# Substitutions in an antibody Fv against a PRC-barrel protein

The target is a PRC-barrel domain-containing protein from Methanosarcinales, possibly just one domain of it. The binder is a 233-residue antibody Fv.

Target sequence: MAKVFAKNLSNKQVMATDGTELGVLNNIVMDGKTGELEDLIVKPDIGLDTSKYQKDGQYIIVPFESVSAIKDYIVVDKTMAKGLPFDRD

Starting Fv: VH: EVQLVESGGGLVQPGRSLTLSCGASGFTFDYYNDHWVRQAPGKGLEWVSGIIDYLGLTGYADSVKGRFIISRDNAKNSLYLHMRSLTAEDTALYYCAKSLSTRGRIAFYFDYWGQGTLVTVSS VL: QSVLTQPPSVSAAPGQKVAISCSGSTSIIEGGLVSWYQQFPGTAPKLLLYDDDKRPSGIPDRFSGSKSGTSATLGITGLQTGDEAVYFCSTFDASRFQILFGGGTKLTVL

The two are predicted to dock like this:
């Protein structure tokens, strides 16, 4: 199943449950068949320590399963946001 | 009771603008996966535009890109279609359509439909 | 011109069965999930099937869906005169981030 990057995104903001601003949503990885959301591709805020996140160049990869709430911001659980998610075939 | 109600249709001259609105009520949980689908008289369905608001994601059919803008006012629970540079090809009944997809999945099918608002573009 | 191709009309007698096809590229048929809509004259479309073969609440099991390769099929058994309507298939085109509809099939129950 092909994974796709969404297009025509606005700059939605992403933050952790403790109030830490992660950055701005740059892209989304989803299953192109089912629409299942796999990852958020986030351009991190300059002050964010990115050492514990999976990275793709200047972006961090945040698994969608870490999302705890969606309001004016996409809110993620900080512990679940860290780690090493994979692209799928 | 779930309800979608479109408004703002009418007769307009080519080259003019029109804004359609759709009010939604009766939905308990809503991630605002909302769309406009149009049907020209005697013709089939054509998807026009969609918005997945919680992701800031919008989409447009090729026939309307650059002319139409979809938006929402979440406080009013209203969906809008701002239409510019209208032509006779835009004459259609415009439906508001909604999917109650889960947070972790964008659904691309429409559970709920309004009754439509007619736009006629004619000299 | 529709990217999803449906026959313009089909017909069958009450009590019989009919199949309505929806053809497209492998990328939008096998690479997507097909939905079907029923539309009576003067009314809005109604979701009949989603995710290829799933029925929303209130849709009887005489409506079924299947697909293979470049074609999806809506099957209707035990035809009733009340099934006379136009039927549309739909899928998501991930490469364009657009939703597509077939041209519609008018079912006549004779």
């Amino acid at each position: 199943m092909a994974k796709v990057f969404a297009k025509n995104l606005s700059n939605k903001q992403v933050m952790a449950t403790d109030g830490t601003e992660l950055g701005v949503l740059n892209n989304i990885v989803m299953d192109g068949k089912t629409g299942e959301l796999e990852d958020l591709i986030v351009k991190p805020d300059i002050g964010l320590d990115t050492s514990k996140y999976q990275k793709d160049g200047q972006y961090i990869i945040v698994p969608f399963e870490s999302v705890s709430a969606i309001k004016d911001y996409i809110v993620v659980d900080k512990t679940m946001a860290k780690g090493l998610p994979f692209d799928r075939d | 009771e779930v309800q979608l109600v479109e408004s703002g249709g009418g007769l307009v001259q080519p080259g003019r603008s029109l804004t359609l609105s759709c009010g939604a009520s009766g939905f308990t949980f809503d991630y605002y996966n909302d769309h406009w689908v149009r049907q020209a008289p005697g013709k089939g369905l054509e998807w026009v535009s969609g918005i997945i608001d919680y992701l800031g994601l919008t989409g447009y059919a090729d026939s309307v890109k650059g002319r139409f803008i979809i938006s929402r006012d979440n406080a009013k629970n209203s969906l809008y279609l701002h239409m510019r540079s209208l032509t006779a090809e835009d004459t259609a009944l415009y439906y508001c359509a909604k999917s109650l997809s889960t947070r972790g999945r964008i659904a691309f099918y429409f559970d709920y439909w309004g009754q439509g608002t007619l736009v006629t573009v004619s000299s | 011109q529709s990217v999803l191709t449906q026959p313009p009309s089909v017909s069958a007698a009450p009590g019989q069965k009919v199949a309505i096809s929806c053809s497209g590229s492998t990328s939008i048929i096998e690479g997507g999930l097909v939905s079907w809509y029923q539309q009576f004259p003067g009314t809005a479309p109604k979701l009949l099937l989603y995710d290829d073969d799933k029925r929303p609440s209130g849709i009887p099991d005489r409506f079924s869906g299947s697909k293979s390769g470049t074609s999806a099929t809506l099957g209707i058994t035990g035809l009733q005169t009340g099934d006379e309507a136009v039927y549309f298939c739909s899928t998501f085109d991930a490469s364009r981030f657009q939703i597509l509809f077939g041209g519609g099939t008018k079912l006549t129950v004779l």

Residues are numbered sequentially along each chain, not by an antibody convention. The heavy-chain CDR-H2 loop lies against target residues A6 to S10 and a hydrophobic patch containing I28, L37 and I70. CDR-H3 follows the target loop from T34 to L37 and reaches F64, V67 and S68. The light chain meets target A6, M30 and the stretch from G32 to T34.

Each variant is built on, and compared with, the parent sequence, meaning the best design at that point. All structures here, and all gains, losses and ties, are computational estimates rather than measurements.

## Heavy-chain G104→K

Heavy-chain G104, in CDR-H3, forms a main-chain hydrogen bond with target L37. G104→K, applied to this binder, yields a predicted affinity equivalent to that of the parent sequence, which is retained.

The lysine preserves the bond and rests against target F64, while heavy-chain F108 gains contact with target M30. The position evidently has room for a long side chain.

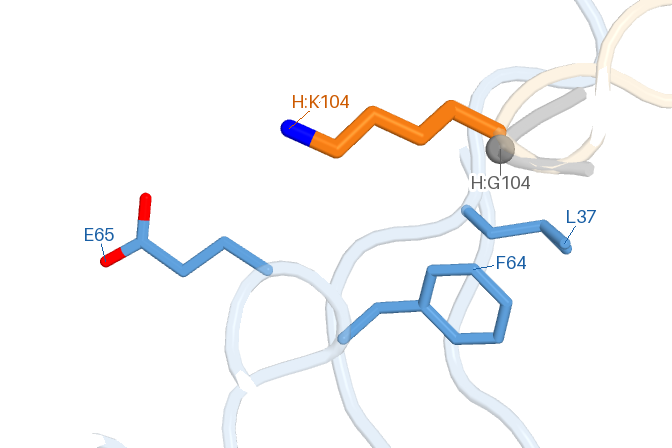
Heavy-chain G104→K near target L37, F64 and E65, with the old side chain gray, the new one orange and target residues blue. Only one of the repeated predictions is pictured each time, with dashes for its possible hydrogen bonds; the text counts only contacts that most of the models share.

## Heavy-chain G56→R with light-chain G31→I and A94→L

Heavy-chain G56 shares a backbone hydrogen bond with target S10. Light-chain G31 grazes target G32 and K33, and light-chain A94 lies against G32. The variant shows a large loss in predicted affinity and is discarded.

It cannot be placed reliably on the target, so its contacts are unknown. Three small residues become bulky at once, making crowding plausible, but no single substitution can be blamed.

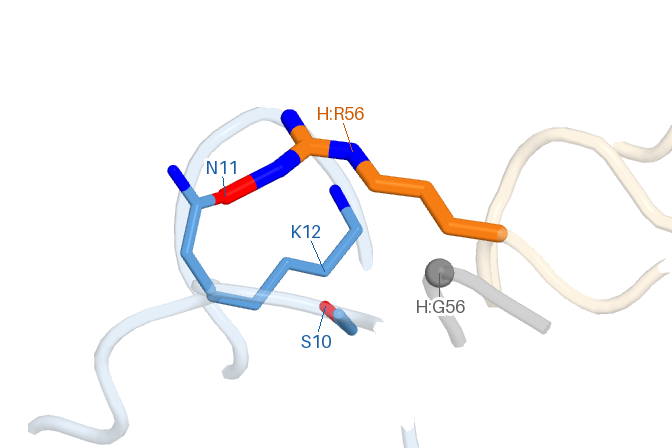
Heavy-chain G56→R with target S10, N11 and K12.

## Heavy-chain I106→Q

Heavy-chain I106, in CDR-H3, bonds through its backbone to target G35 and leans on L37. With I106→Q, modelled binding comes out weaker than for the parent sequence, which stays.

Glutamine keeps both interactions, but several others disappear, including that of heavy-chain R103 with target V67. A polar amide is probably a poorer neighbor for leucine than a branched hydrocarbon is.

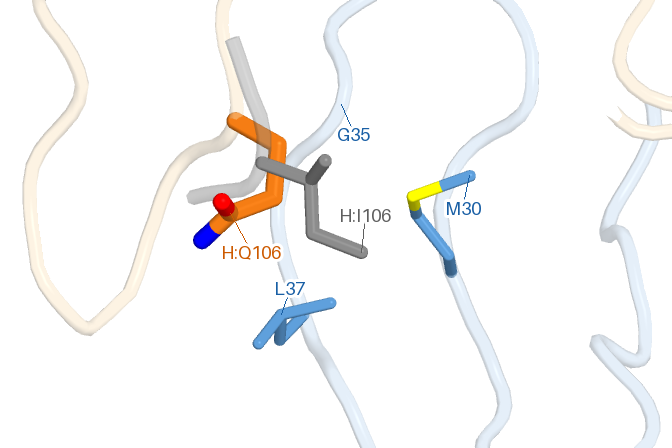
Heavy-chain I106→Q with target M30, G35 and L37.

## Heavy-chain G104→P

The parent sequence still has glycine at heavy-chain 104, bonded to the backbone of target L37. G104→P yields a looser predicted binder and is dropped.

Proline touches target F64, but the L37 bond is gone and the Fv settles in a different position, losing contacts with target L9 and S10. Proline has no amide hydrogen and restricts the backbone, which may explain why it fails where lysine is tolerated.

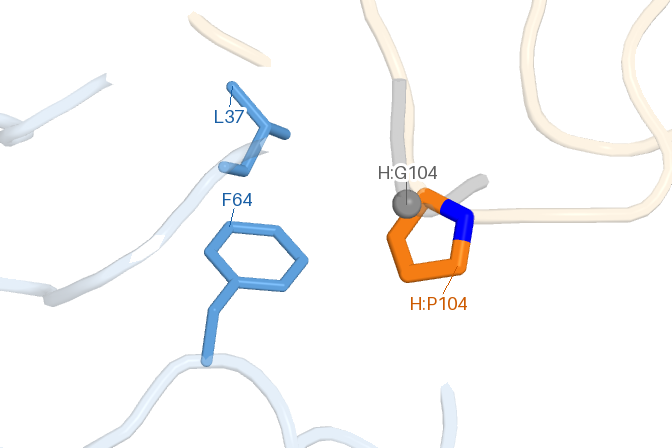
Heavy-chain G104→P with target L37 and F64.

## Heavy-chain L55→M

Heavy-chain L55, in CDR-H2, sits against target I28 and L37. Variant L55→M shows essentially no change in computed affinity, and leucine stays.

Methionine reaches the same residues. Heavy-chain F108 gains target M30, while heavy-chain R103 loses its hydrogen bond to V67. The patch appears to accept either nonpolar side chain.

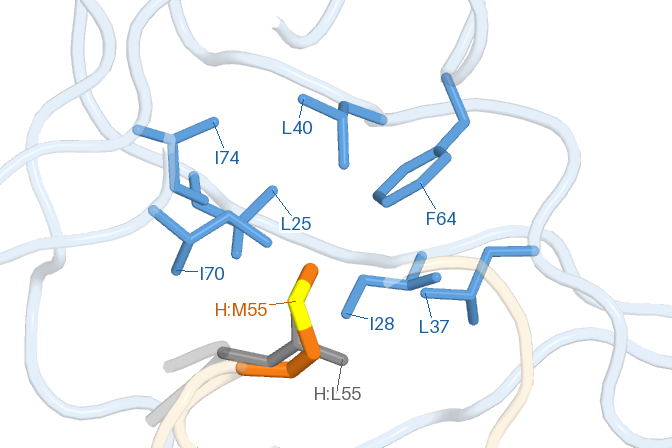
Heavy-chain L55→M among target L25, I28, L37, L40, F64, I70 and I74.

## Heavy-chain Y54→V, G104→S and R105→S

Heavy-chain Y54 covers target L37 and I70, and G104 bonds to L37. Heavy-chain R105 hydrogen-bonds to the backbone of target T34 and lies along G35 and E36. With these substitutions, predicted binding comes out weaker, so the parent sequence stands.

Valine touches only I70, and serine 105 hardly reaches its old partners. Serine 104 keeps the L37 bond and meets F64. Shortening two large side chains is a likely cost, although their effects cannot be separated.

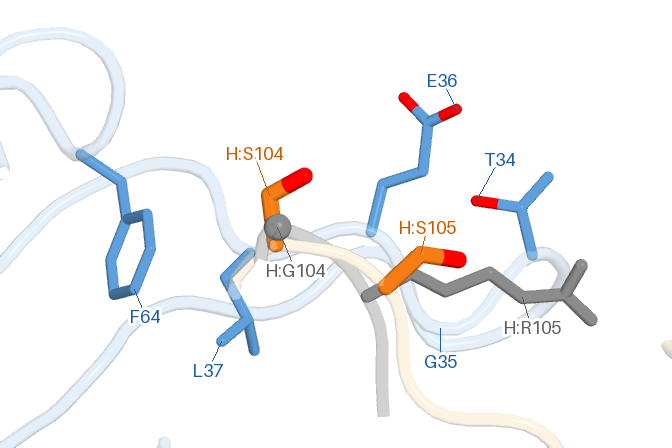
Heavy-chain R105→S and G104→S with target T34, G35, E36, L37 and F64.

## Heavy-chain D53→E

Heavy-chain D53, in CDR-H2, only brushes target K12. D53→E yields a binder predicted to match the parent sequence and is not adopted.

The longer glutamate forms a salt bridge with K12, and light-chain S95 gains a hydrogen bond to target K7. Charge pairs at a protein surface often repay little more than the cost of displacing water, which may be the case here.

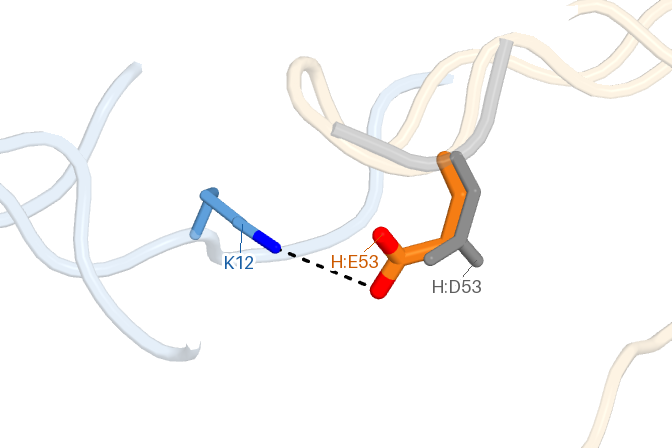
Heavy-chain D53→E with target K12.

## Heavy-chain G56→D

Heavy-chain G56 contributes its backbone bond to target S10. Variant G56→D shows no appreciable change in predicted affinity, leaving glycine in place.

Aspartate loses the bond and merely skims target N8, L9 and S10. Target M30 exchanges light-chain F97 for heavy-chain I106 and F108. Either the bond is dispensable or the rearrangement compensates for it.

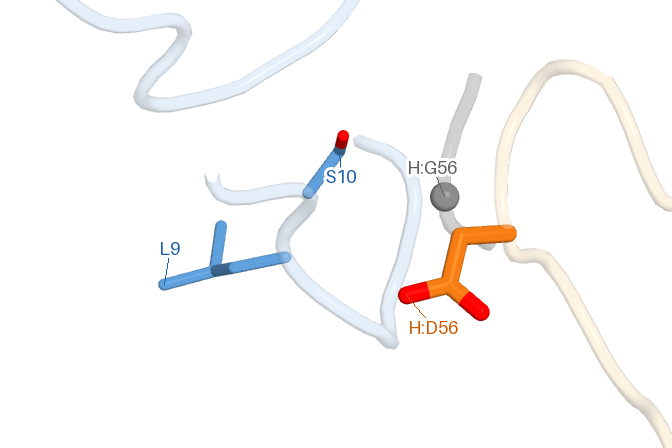
Heavy-chain G56→D with target L9 and S10.

## Heavy-chain I52→T, L57→I and G104→K

In CDR-H2, heavy-chain I52 has no persistent target contact, while L57 touches target A6 and L9. Heavy-chain G104 bonds to target L37. With all three substitutions, computed binding comes out stronger, and this variant becomes the parent sequence.

Threonine 52 stays clear of the target, isoleucine 57 keeps only A6, and lysine 104 retains its bond and adds F64. Heavy-chain L55 moves from target L37 to I70, F108 gains M30 and G35, and G56 loses its S10 bond. Since G104→K alone is neutral, the gain presumably needs at least one CDR-H2 substitution, perhaps through a reseating of that loop.

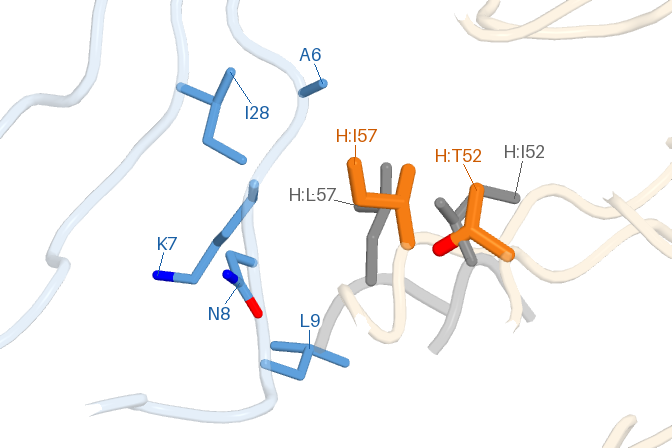
Heavy-chain L57→I and I52→T with target A6, K7, N8, L9 and I28.

## Light-chain F92→W

Light-chain F92, in CDR-L3, rests on target M30. F92→W, applied to the new parent sequence, yields a looser binder in the prediction and is set aside.

Tryptophan keeps M30, adds G32 and hydrogen-bonds to the backbone at G32 and K33. These extra contacts do not explain the loss, though the larger ring may fit with some strain.

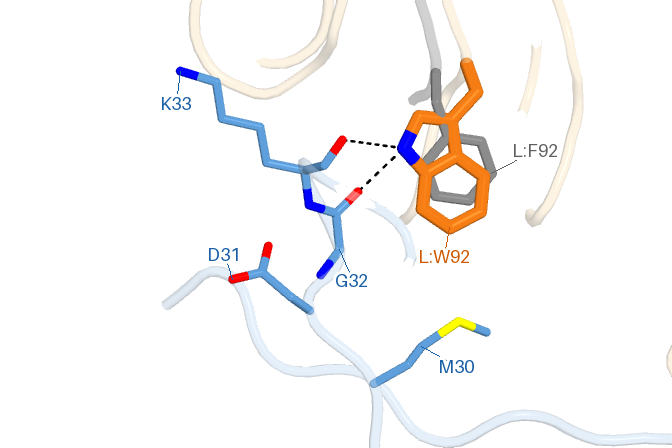
Light-chain F92→W with target M30, D31, G32 and K33.

## Light-chain F92→N

The same phenylalanine, lying against target M30, now becomes asparagine. Variant F92→N shows a large loss in computed affinity and is rejected.

Asparagine bonds to the backbone of target K33 but leaves M30, as does heavy-chain F108. Light-chain F97 also loses target A6. A hydrogen bond seems a poor exchange for aromatic cover over the methionine.

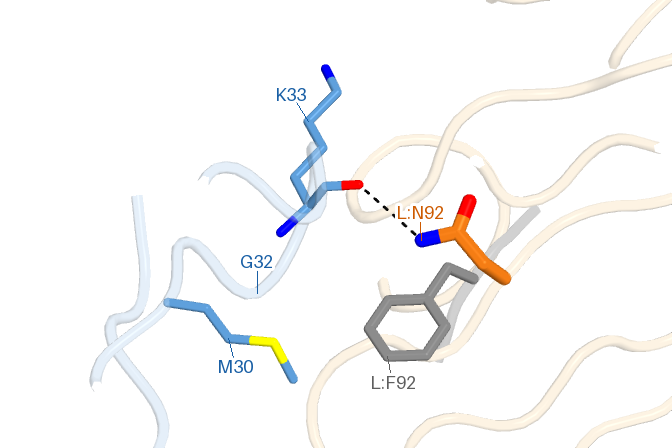
Light-chain F92→N with target M30, G32 and K33.

## Heavy-chain L55→Q

In the current parent sequence, heavy-chain L55 contacts target I28 and I70. With L55→Q, predicted binding comes out weaker, and leucine is kept.

Glutamine leaves both isoleucines and touches target L37 instead. Methionine, of similar length, is tolerated in the starting design, so polarity is a likelier problem than size.

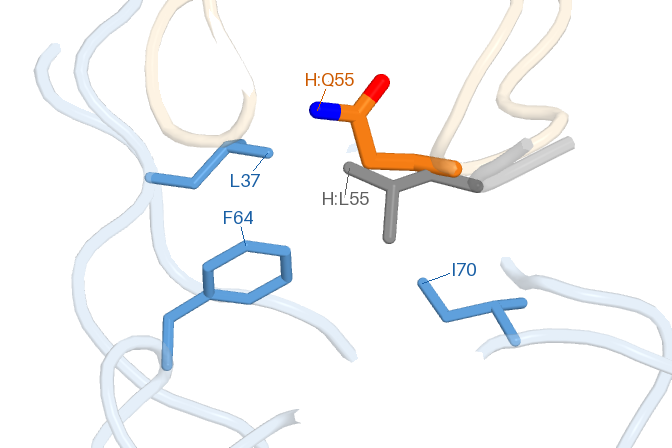
Heavy-chain L55→Q with target L37, F64 and I70, the earlier binder superimposed on the new pose.

## Heavy-chain Y54→W

Heavy-chain Y54 now lies against target I70 and K71. Y54→W yields a tighter predicted binder, which becomes the parent sequence.

Tryptophan keeps I70 alone, while heavy-chain F108 loses target G35 and light-chain L33 loses T34. The contacts do not account for the gain. The broader ring may shield I70 better, which would agree with valine appearing in a weaker variant.

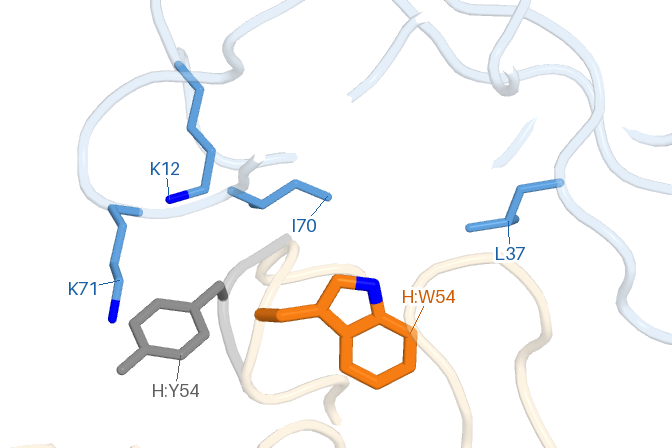
Heavy-chain Y54→W with target K12, L37, I70 and K71.

## Light-chain F92→W alongside heavy-chain W54

Light-chain F92 still rests on target M30 in this parent sequence. Variant F92→W shows a loss in predicted affinity and is not carried forward.

Tryptophan holds M30 and bonds to the backbone of target G32, and the contacts with G35 and T34 return. The same result in two backgrounds suggests that phenylalanine fits better, despite touching less of the target.

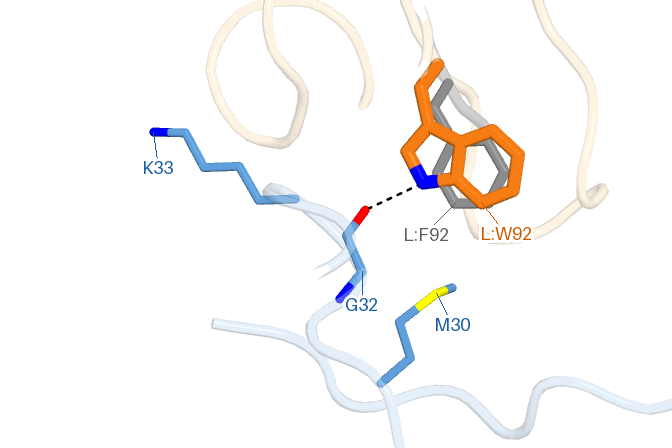
Light-chain F92→W with target M30, G32 and K33.

## Light-chain Q98→A

Light-chain Q98, in CDR-L3, has no lasting contact with the target. With Q98→A, modelled binding comes out stronger, and the variant takes over as parent sequence.

Alanine does not reach the target either. However, light-chain F92 gains target G32, light-chain L33 regains T34, and heavy-chain F108 regains G35. The effect is probably indirect, with the smaller side chain letting nearby loops settle against the target.

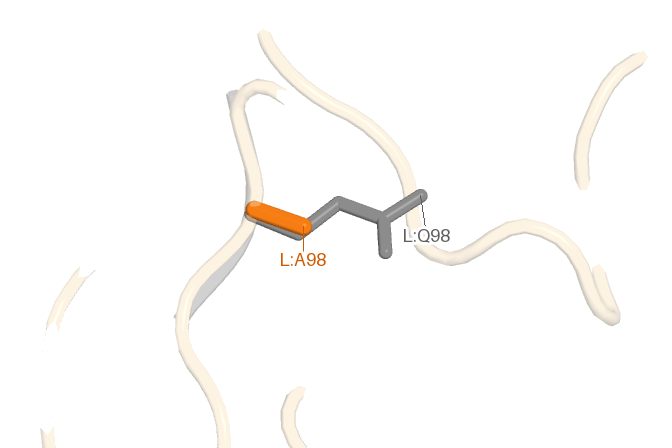
Light-chain Q98→A, with no target residue near enough to be drawn.

## Heavy-chain F29→S

Heavy-chain F29, in CDR-H1, makes no consistent target contact. F29→S yields a looser predicted binder, so the parent sequence is unchanged.

Serine also stays off the target, while heavy-chain W54 gains target K12 and K71, and L55 gains I74. These additions leave the loss unexplained. This phenylalanine is usually buried in antibodies, so removing it may unsettle CDR-H1 and its neighbors.

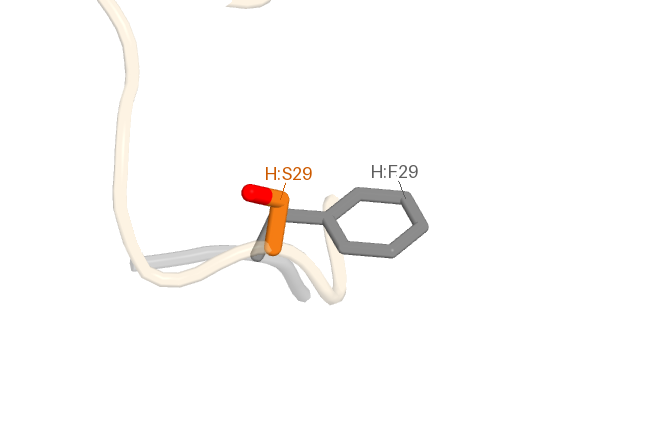
Heavy-chain F29→S, with no target residue near enough to be drawn.

## The resulting design

The best design carries heavy-chain I52→T, Y54→W, L57→I and G104→K, together with light-chain Q98→A. It is predicted to bind far better than the starting Fv, and its interface is modelled with confidence.

Final Fv: VH: EVQLVESGGGLVQPGRSLTLSCGASGFTFDYYNDHWVRQAPGKGLEWVSGITDWLGITGYADSVKGRFIISRDNAKNSLYLHMRSLTAEDTALYYCAKSLSTRKRIAFYFDYWGQGTLVTVSS VL: QSVLTQPPSVSAAPGQKVAISCSGSTSIIEGGLVSWYQQFPGTAPKLLLYDDDKRPSGIPDRFSGSKSGTSATLGITGLQTGDEAVYFCSTFDASRFAILFGGGTKLTVL

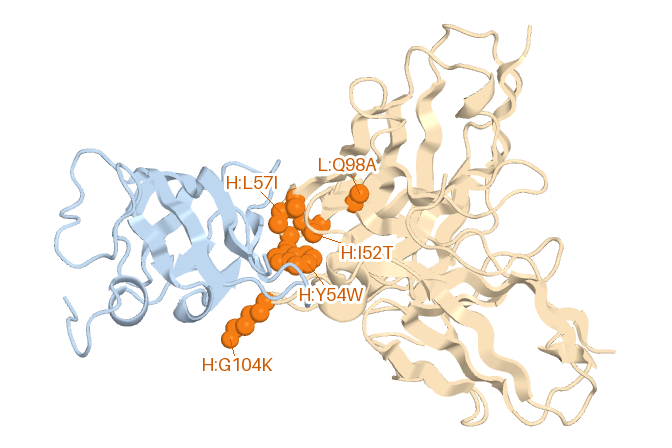
The whole final complex, with the target pale blue, the binder pale orange and side chains that differ from the start as orange spheres.

## What this target asks of a binder

The predictions favor nonpolar cover for two hydrophobic areas. Around target I28, L37 and I70, that means tryptophan at heavy-chain 54, leucine or possibly methionine at 55, and isoleucine at 106. Around target M30, it means phenylalanine at light-chain 92, joined by light-chain F97 and heavy-chain F108.

The favored design also pairs backbones: heavy-chain K104 and I106 with target L37 and G35, and heavy-chain L55 and T58 with target S10 and N8. Heavy-chain R103 and R105 add hydrogen bonds to the target backbone at V67, S68 and T34, although neither arginine is tested alone. Just off the interface, the predictions prefer alanine at light-chain 98 and phenylalanine at heavy-chain 29.

They disfavor polar amides at heavy-chain 55 and 106, proline at heavy-chain 104, and either asparagine or tryptophan at light-chain 92. Enlarging heavy-chain 56 and light-chain 31 and 94 together also fares badly. An added salt bridge or hydrogen bond does not by itself raise predicted affinity, and is a poor reason to give up a well-fitted hydrophobic side chain.